# Mutating a helical minibinder against a bacterial ester cyclase

The starting design was a 94-residue minibinder directed at a bacterial ester cyclase. All structures and outcomes described here are a structural model's predictions, unverified by experiment.

Target sequence: MSDANKNVVRRLFEEVWTKGNLPVADELFAPIYTHHDSSTPDFGRGPESEKLRATLYRTAFPDLRLTIEDLIAEGETVMARWSCRGTHKGDLSGIAPTGKPFTISGISIARFASGKMVEGWVNWDGLGLMQQLGVVPELAKAKVAVAATR

Starting binder sequence: SSEEEAEIAKKLFEFRLRKKVRKILKREIKEIKEQIKEVKAALAAGSDDEDGLKARLEFLYFKLAMYEWFPKAIYSPDDELSDDEYVAKLRRER

The binder presented two helices to the target. On helix 1, F13 touched target L22, while L17, R18 and V21 lay along the target helix bearing L52, T55, L56 and T59. Binder K20 formed a salt bridge with target E48, and I24, R27 and E28 met the target loop spanning S38 to F43.

On helix 2, Y67 rested against the same loop, and F62 and M66 shared target M130. Binder W69 sat among target A60, F61, L133 and V135, with F70 and I74 nearby on target L56 and A60. Each variant was built from, and compared with, the reference: the best design so far, initially this one.

## F59L/F62L/I74V

The predicted consequence of F59L/F62L/I74V was weaker binding. Binder L59 gave up a marginal contact with target S38. L62 kept target L127 but exchanged M130 for V136, and V74 retained T59 while losing L56 and A60. All three mutations shrank a hydrophobic side chain, so looser packing was a plausible cause.

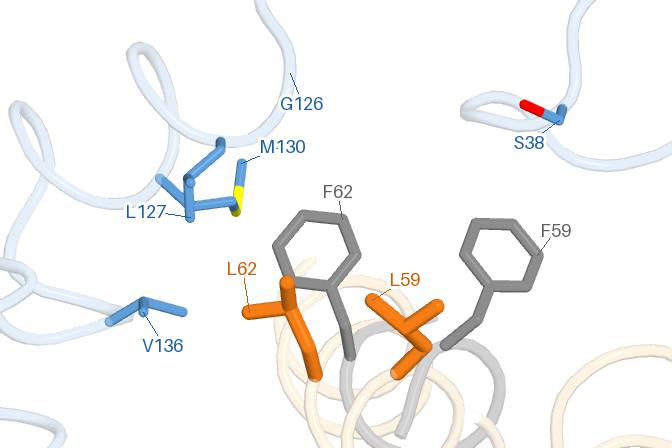
F59L and F62L near target S38, L127, M130 and V136, with old side chains gray, new ones orange and target residues blue. Here and below, any dashes link polar atoms that lie close in one sampled model; a bond that most other predictions lack is treated as absent in the text.

## F62L/Y67K

The F62L/Y67K variant was expected to bind far less avidly than the reference, and it could not be placed on the target with confidence. Binder Y67 had lain against target S39, T40 and P41 and hydrogen-bonded to the T40 backbone. A flexible, charged lysine would poorly replace that ring. F62L had been compatible with a defined pose before, which cast more suspicion on Y67K.

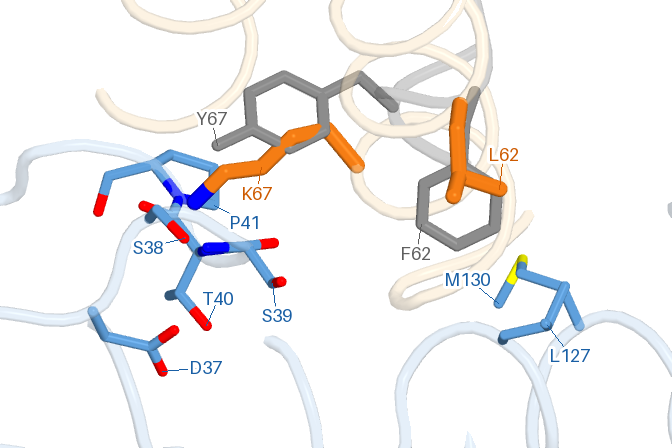
F62L/Y67K laid onto the reference pose, near target S39, T40, P41, L127 and M130.

## L17K/K20L/I74F

Versus the reference, L17K/K20L/I74F was predicted to bind much worse, with no reliable pose. L17K put a charge where leucine had met target L52 and T55, while K20L removed the partner of target E48. I74F added bulk where isoleucine had fitted against target L56, T59 and A60. Any of these could have disrupted the interface.

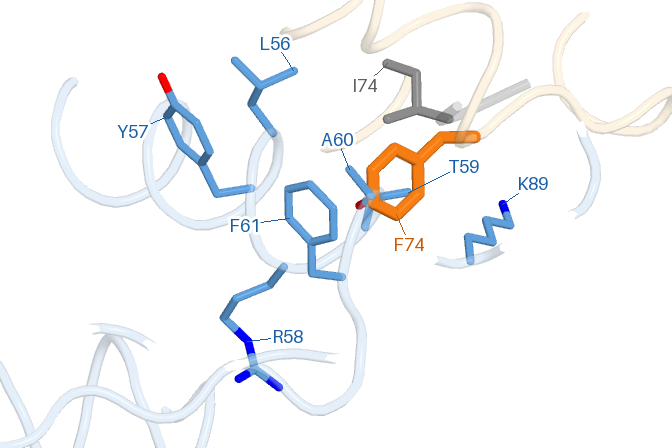
I74F laid onto the reference pose, near target L56, T59 and A60.

## L25K/F70M

The modelled effect of L25K/F70M was a large loss of binding, again leaving the pose uncertain. Binder F70 had covered target L56, Y57 and A60, and methionine lacks its flat, rigid surface. Binder L25 had only grazed target P41 and L56, but lysine there may have brought a charge too near those nonpolar residues.

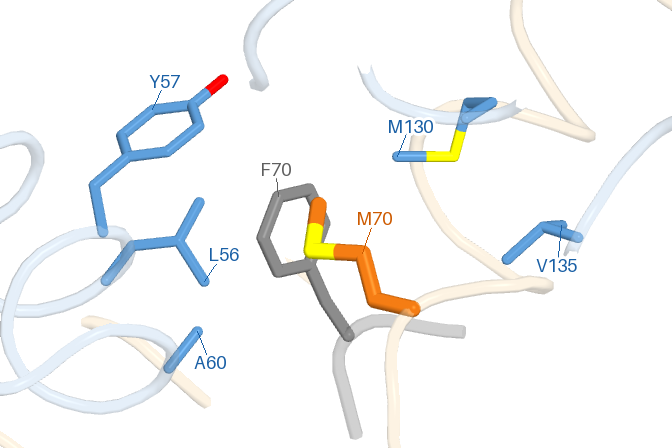
F70M laid onto the reference pose, near target L56, Y57 and A60.

## R27K/E28F/E58A

The R27K/E28F/E58A variant was predicted to bind more avidly, and it became the reference. Binder E28 had touched target P41, whereas F28 covered T40 as well. Aromatic rings pack well against proline, which may explain the gain, although the mutations were not separated. K27 gave up the arginine's hydrogen bond to the target D42 backbone, and position 58 made no lasting contact before or after.

Elsewhere, binder F59 and K63 gained target S39 and M66 gained G126. Binder Y67 lost its bond to the target T40 backbone, W69 lost A60, and I74 lost L56.

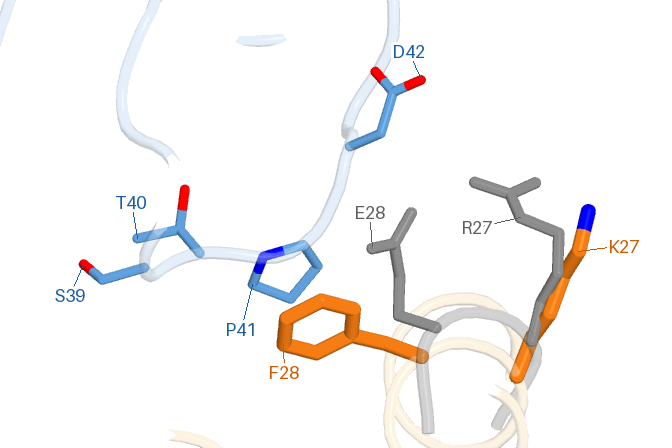
R27K and E28F beside target S39, T40, P41 and D42.

## F28E/Y67H

Against the new reference, F28E/Y67H was expected to bind worse. Binder Y67 had spanned target S39, T40 and P41, with hydrogen bonds to the S39 backbone and Y57. The shorter H67 kept only P41, as did E28, and binder F59 and K63 lost target S39. Thinner coverage of this loop apparently outweighed a new contact between binder W69 and target H88.

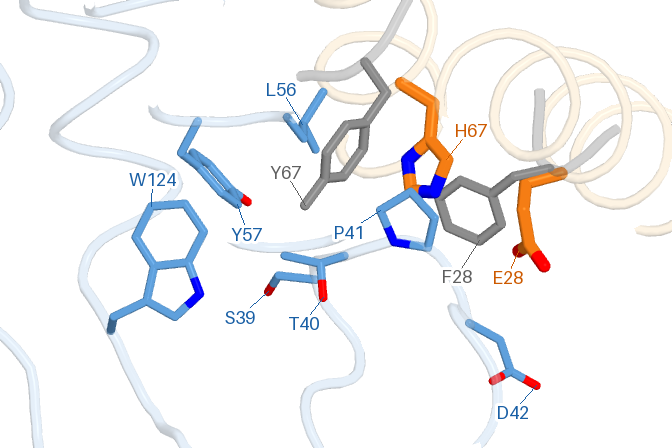
F28E/Y67H near target S39, T40, P41 and Y57.

## F28M/A65Y/K72E

F28M/A65Y/K72E greatly weakened predicted binding. Binder M28 exchanged target T40 for D42 while keeping P41, and E72 lost a faint contact with target D91. Y65, replacing an alanine that scarcely reached the target, hydrogen-bonded to the V135 backbone and touched V136. However, the pose shifted, with binder F13 leaving target P23 and L17 leaving L52. The bulky tyrosine may have made its contacts at the expense of the overall fit.

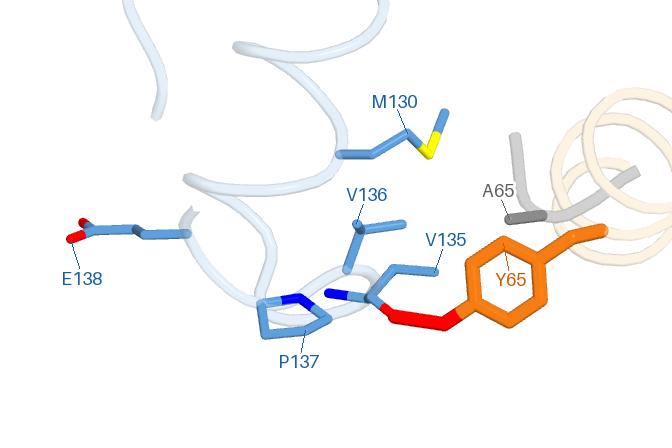
A65Y near target M130, V135, V136 and E138.

## L17F/W69F

The L17F/W69F variant was predicted to bind far less avidly, and no dependable pose emerged. Binder L17 had fitted against target L52 and T55, where a phenyl ring might be too bulky. W69F reduced the ring that had reached target F61, L92, L133 and V135. This variant alone could not show which mutation mattered more.

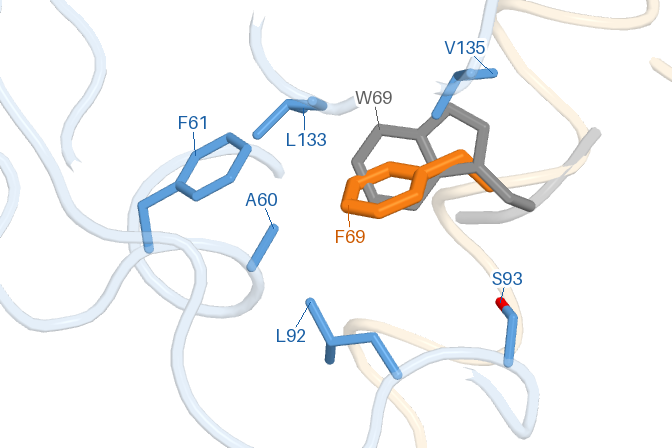
W69F near target F61, L92, L133 and V135.

## A58H/E68P/F70Y

Compared with the reference, A58H/E68P/F70Y was computed to bind much worse. Binder Y70 lost the phenylalanine's packing on target L56, Y57 and A60, perhaps because its hydroxyl suited that largely nonpolar patch poorly. P68 touched target V135, but proline lacks the backbone NH needed within a helix and may have distorted helix 2. H58 stayed clear of the target, while binder F59, K63 and Y67 all lost contacts with the target's S38 to F43 loop.

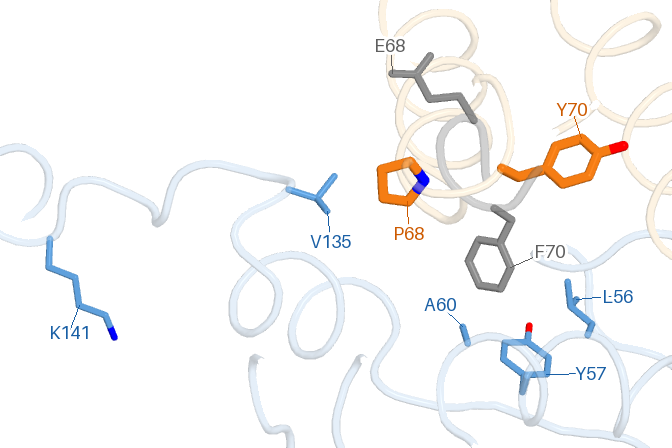
E68P and F70Y near target L56, Y57, A60, V135 and K141.

## F13Y/Y75S

The predicted consequence of F13Y/Y75S was stronger binding, and this variant became the reference. Binder F13 had touched target L22 and P23. Y13 kept P23, lost L22 and added a hydrogen bond to target K51, which phenylalanine's side chain cannot make. Position 75, in a binder loop, had no persistent target contact as either residue. The new bond was thus the more evident explanation, though Y75S could have acted indirectly.

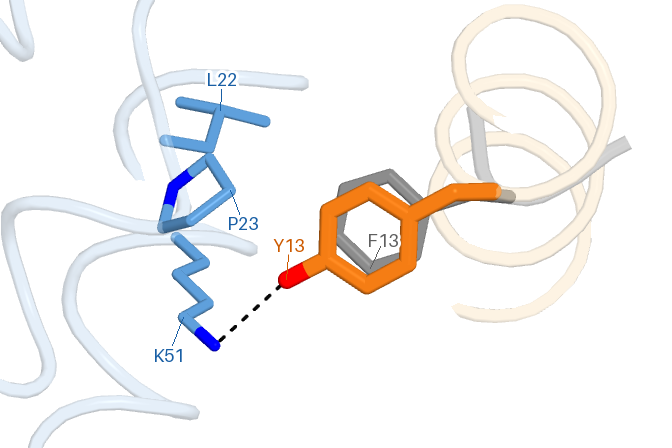
F13Y beside target L22, P23 and K51.

## K40E/S47A/F62A

The K40E/S47A/F62A variant was expected to bind less avidly than the reference. Binder F62 had covered target G126, L127 and M130, all beyond the reach of alanine, and K63 also lost target S39. E40 dropped a slight contact with target A145, and position 47 remained away from the target. The lost hydrophobic packing probably contributed.

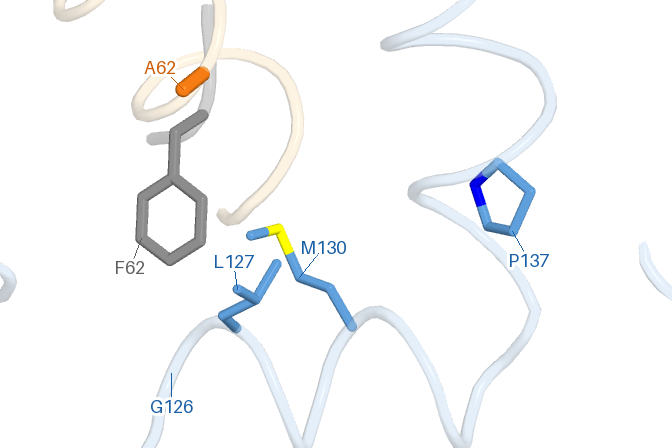
F62A near target G126, L127 and M130.

## F28E/F62A/W69F

Versus the reference, F28E/F62A/W69F was predicted to bind about equally well, so the reference was kept. Binder E28 lost target T40 and A62 again made no stable contact. F69, however, kept target F61 and L133 and traded L92 for H88, M130 and V135. Binder V21 gained target F43, A73 gained A60, and Y67 moved its backbone hydrogen bond from S39 to T40.

This repacking may have offset the losses. Neither F28 nor F62 was indispensable, and the tolerance of W69F here pointed to L17F as the likelier problem in L17F/W69F.

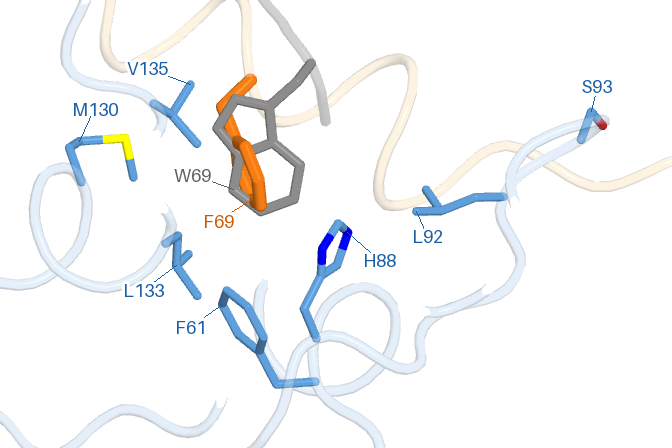
W69F among target F61, H88, M130, L133 and V135.

## F28Y/K63Q/W69T

F28Y/K63Q/W69T weakened binding in the model. Binder Y28 preserved the contacts with target T40 and P41, and Q63 replaced packing on target S39 with a hydrogen bond to the S38 backbone. The clearest loss was at T69, which retained target L92 but not F61 or L133. Threonine was probably too small and polar for a site that had accepted either aromatic residue.

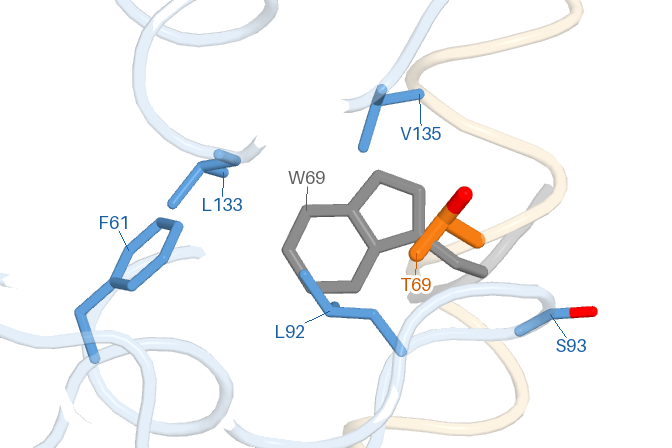
W69T near target F61, L92 and L133.

## F28Y/E68D/F70V

The F28Y/E68D/F70V variant was expected to bind less avidly than the reference. Binder Y28 again held target T40 and P41, and D68 lost only a glancing contact with target S93. V70 merely brushed target L56, leaving Y57 and A60 behind. Valine's short reach and modest helix propensity made it the main suspect, although a cost from Y28 could not be excluded.

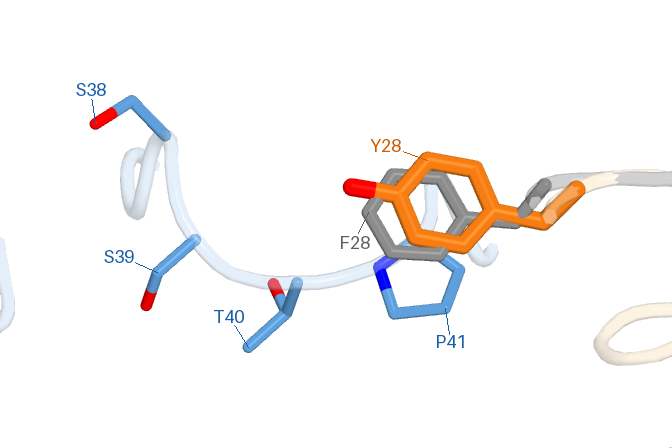
F28Y beside target S38, S39, T40 and P41.

## F28E/K72E

Relative to the reference, F28E/K72E was predicted to bind worse. Binder E28 kept target P41 but lost T40, and position 72 exchanged a faint contact with target D91 for equally faint ones with L92 and S93. Binder Y61 and K63 lost contacts while V21 and M66 gained others, so the contacts gave no clear explanation. The new glutamates might have been repelled by target D42 and D91.

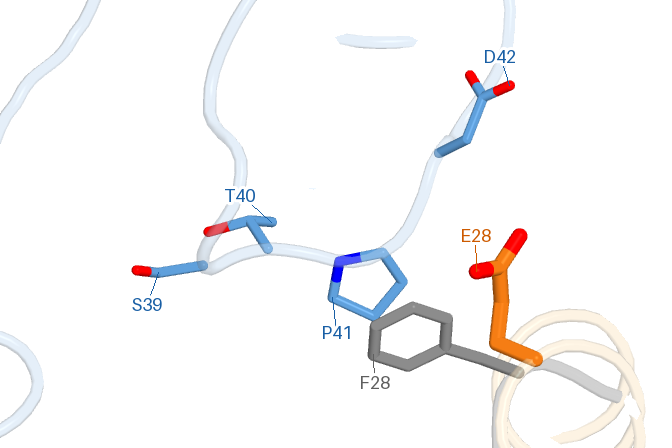
F28E beside target S39, T40, P41 and D42.

## F28W/F70Y/K72V

The computed consequence of F28W/F70Y/K72V was weaker binding. Binder W28 reached the same target residues as phenylalanine, T40 and P41, and V72 gained target S93. Y70 kept target L56 but exchanged Y57 and A60 for F61, which binder W69 no longer touched. The added hydroxyl may have displaced the ring and disturbed its neighbor, this time without proline at position 68.

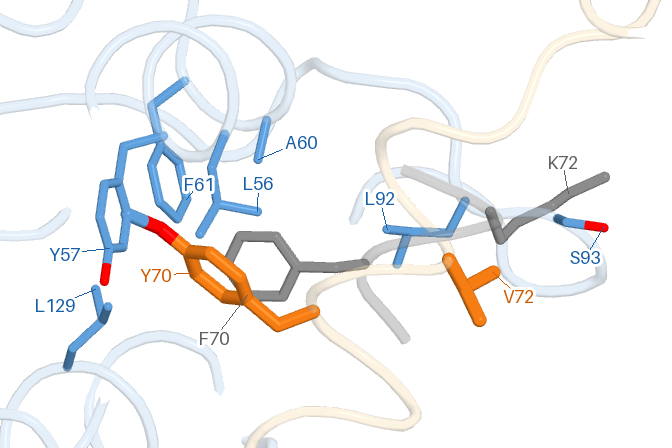
F70Y and K72V near target L56, Y57, A60, F61 and S93.

## F28E/Y67H in the F13Y/Y75S background

In this background, the F28E/Y67H variant was predicted to bind far less avidly than the reference. Binder H67 touched target T40 and P41 but lost both the packing and the hydrogen bonds to S39 and Y57, while E28 kept only P41. Since F28E had been tolerated in one combination, the missing tyrosine was the stronger suspect. The contacts did not explain why the penalty was larger than before.

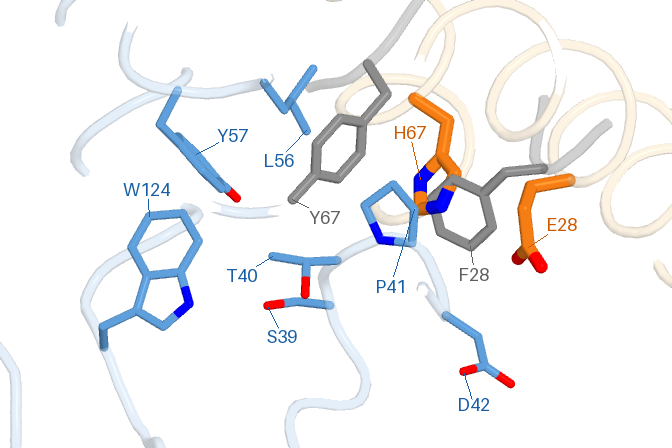
F28E/Y67H near target S39, T40, P41, D42 and Y57.

## What the target wants from a binder

The best design carried R27K/E28F/E58A and F13Y/Y75S. It had a confidently modelled interface and was predicted to bind better than the starting design.

Final binder sequence: SSEEEAEIAKKLYEFRLRKKVRKILKKFIKEIKEQIKEVKAALAAGSDDEDGLKARLAFLYFKLAMYEWFPKAISSPDDELSDDEYVAKLRRER

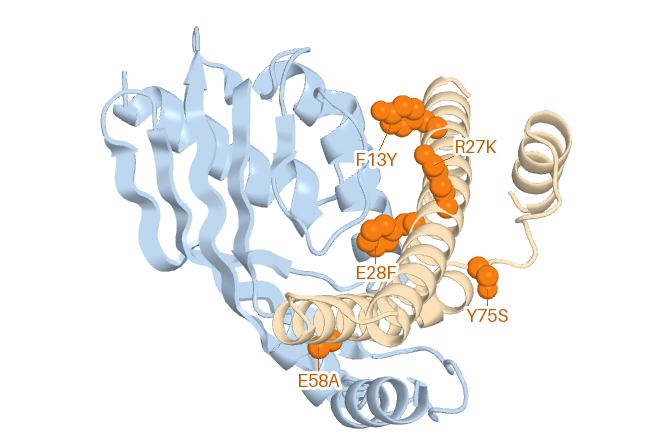
The final complex, with the target pale blue, the binder pale orange and side chains that differ from the start as orange spheres.

The predictions favor aromatic coverage of the target's S39, T40 and P41. Tyrosine at binder position 67 supplied both packing and hydrogen bonds, and phenylalanine at 28 appeared helpful but replaceable. Along the adjoining target helix, they favor leucine at binder 17, phenylalanine at 70 and isoleucine at 74, with K20 paired to target E48 and Y13 bonded to target K51. The hydrophobic surface around target F61 and L133 suits tryptophan or phenylalanine at binder 69. A ring at 62 usefully covers target L127 and M130, though repacking may compensate for its loss.

The predictions disfavor replacing binder Y67 or F70, adding charge or bulk at 17, shrinking 69 to threonine, crowding 65 or placing proline within helix 2. Because every variant combined mutations, these preferences remain inferences, best supported where different substitutions at one position pointed the same way.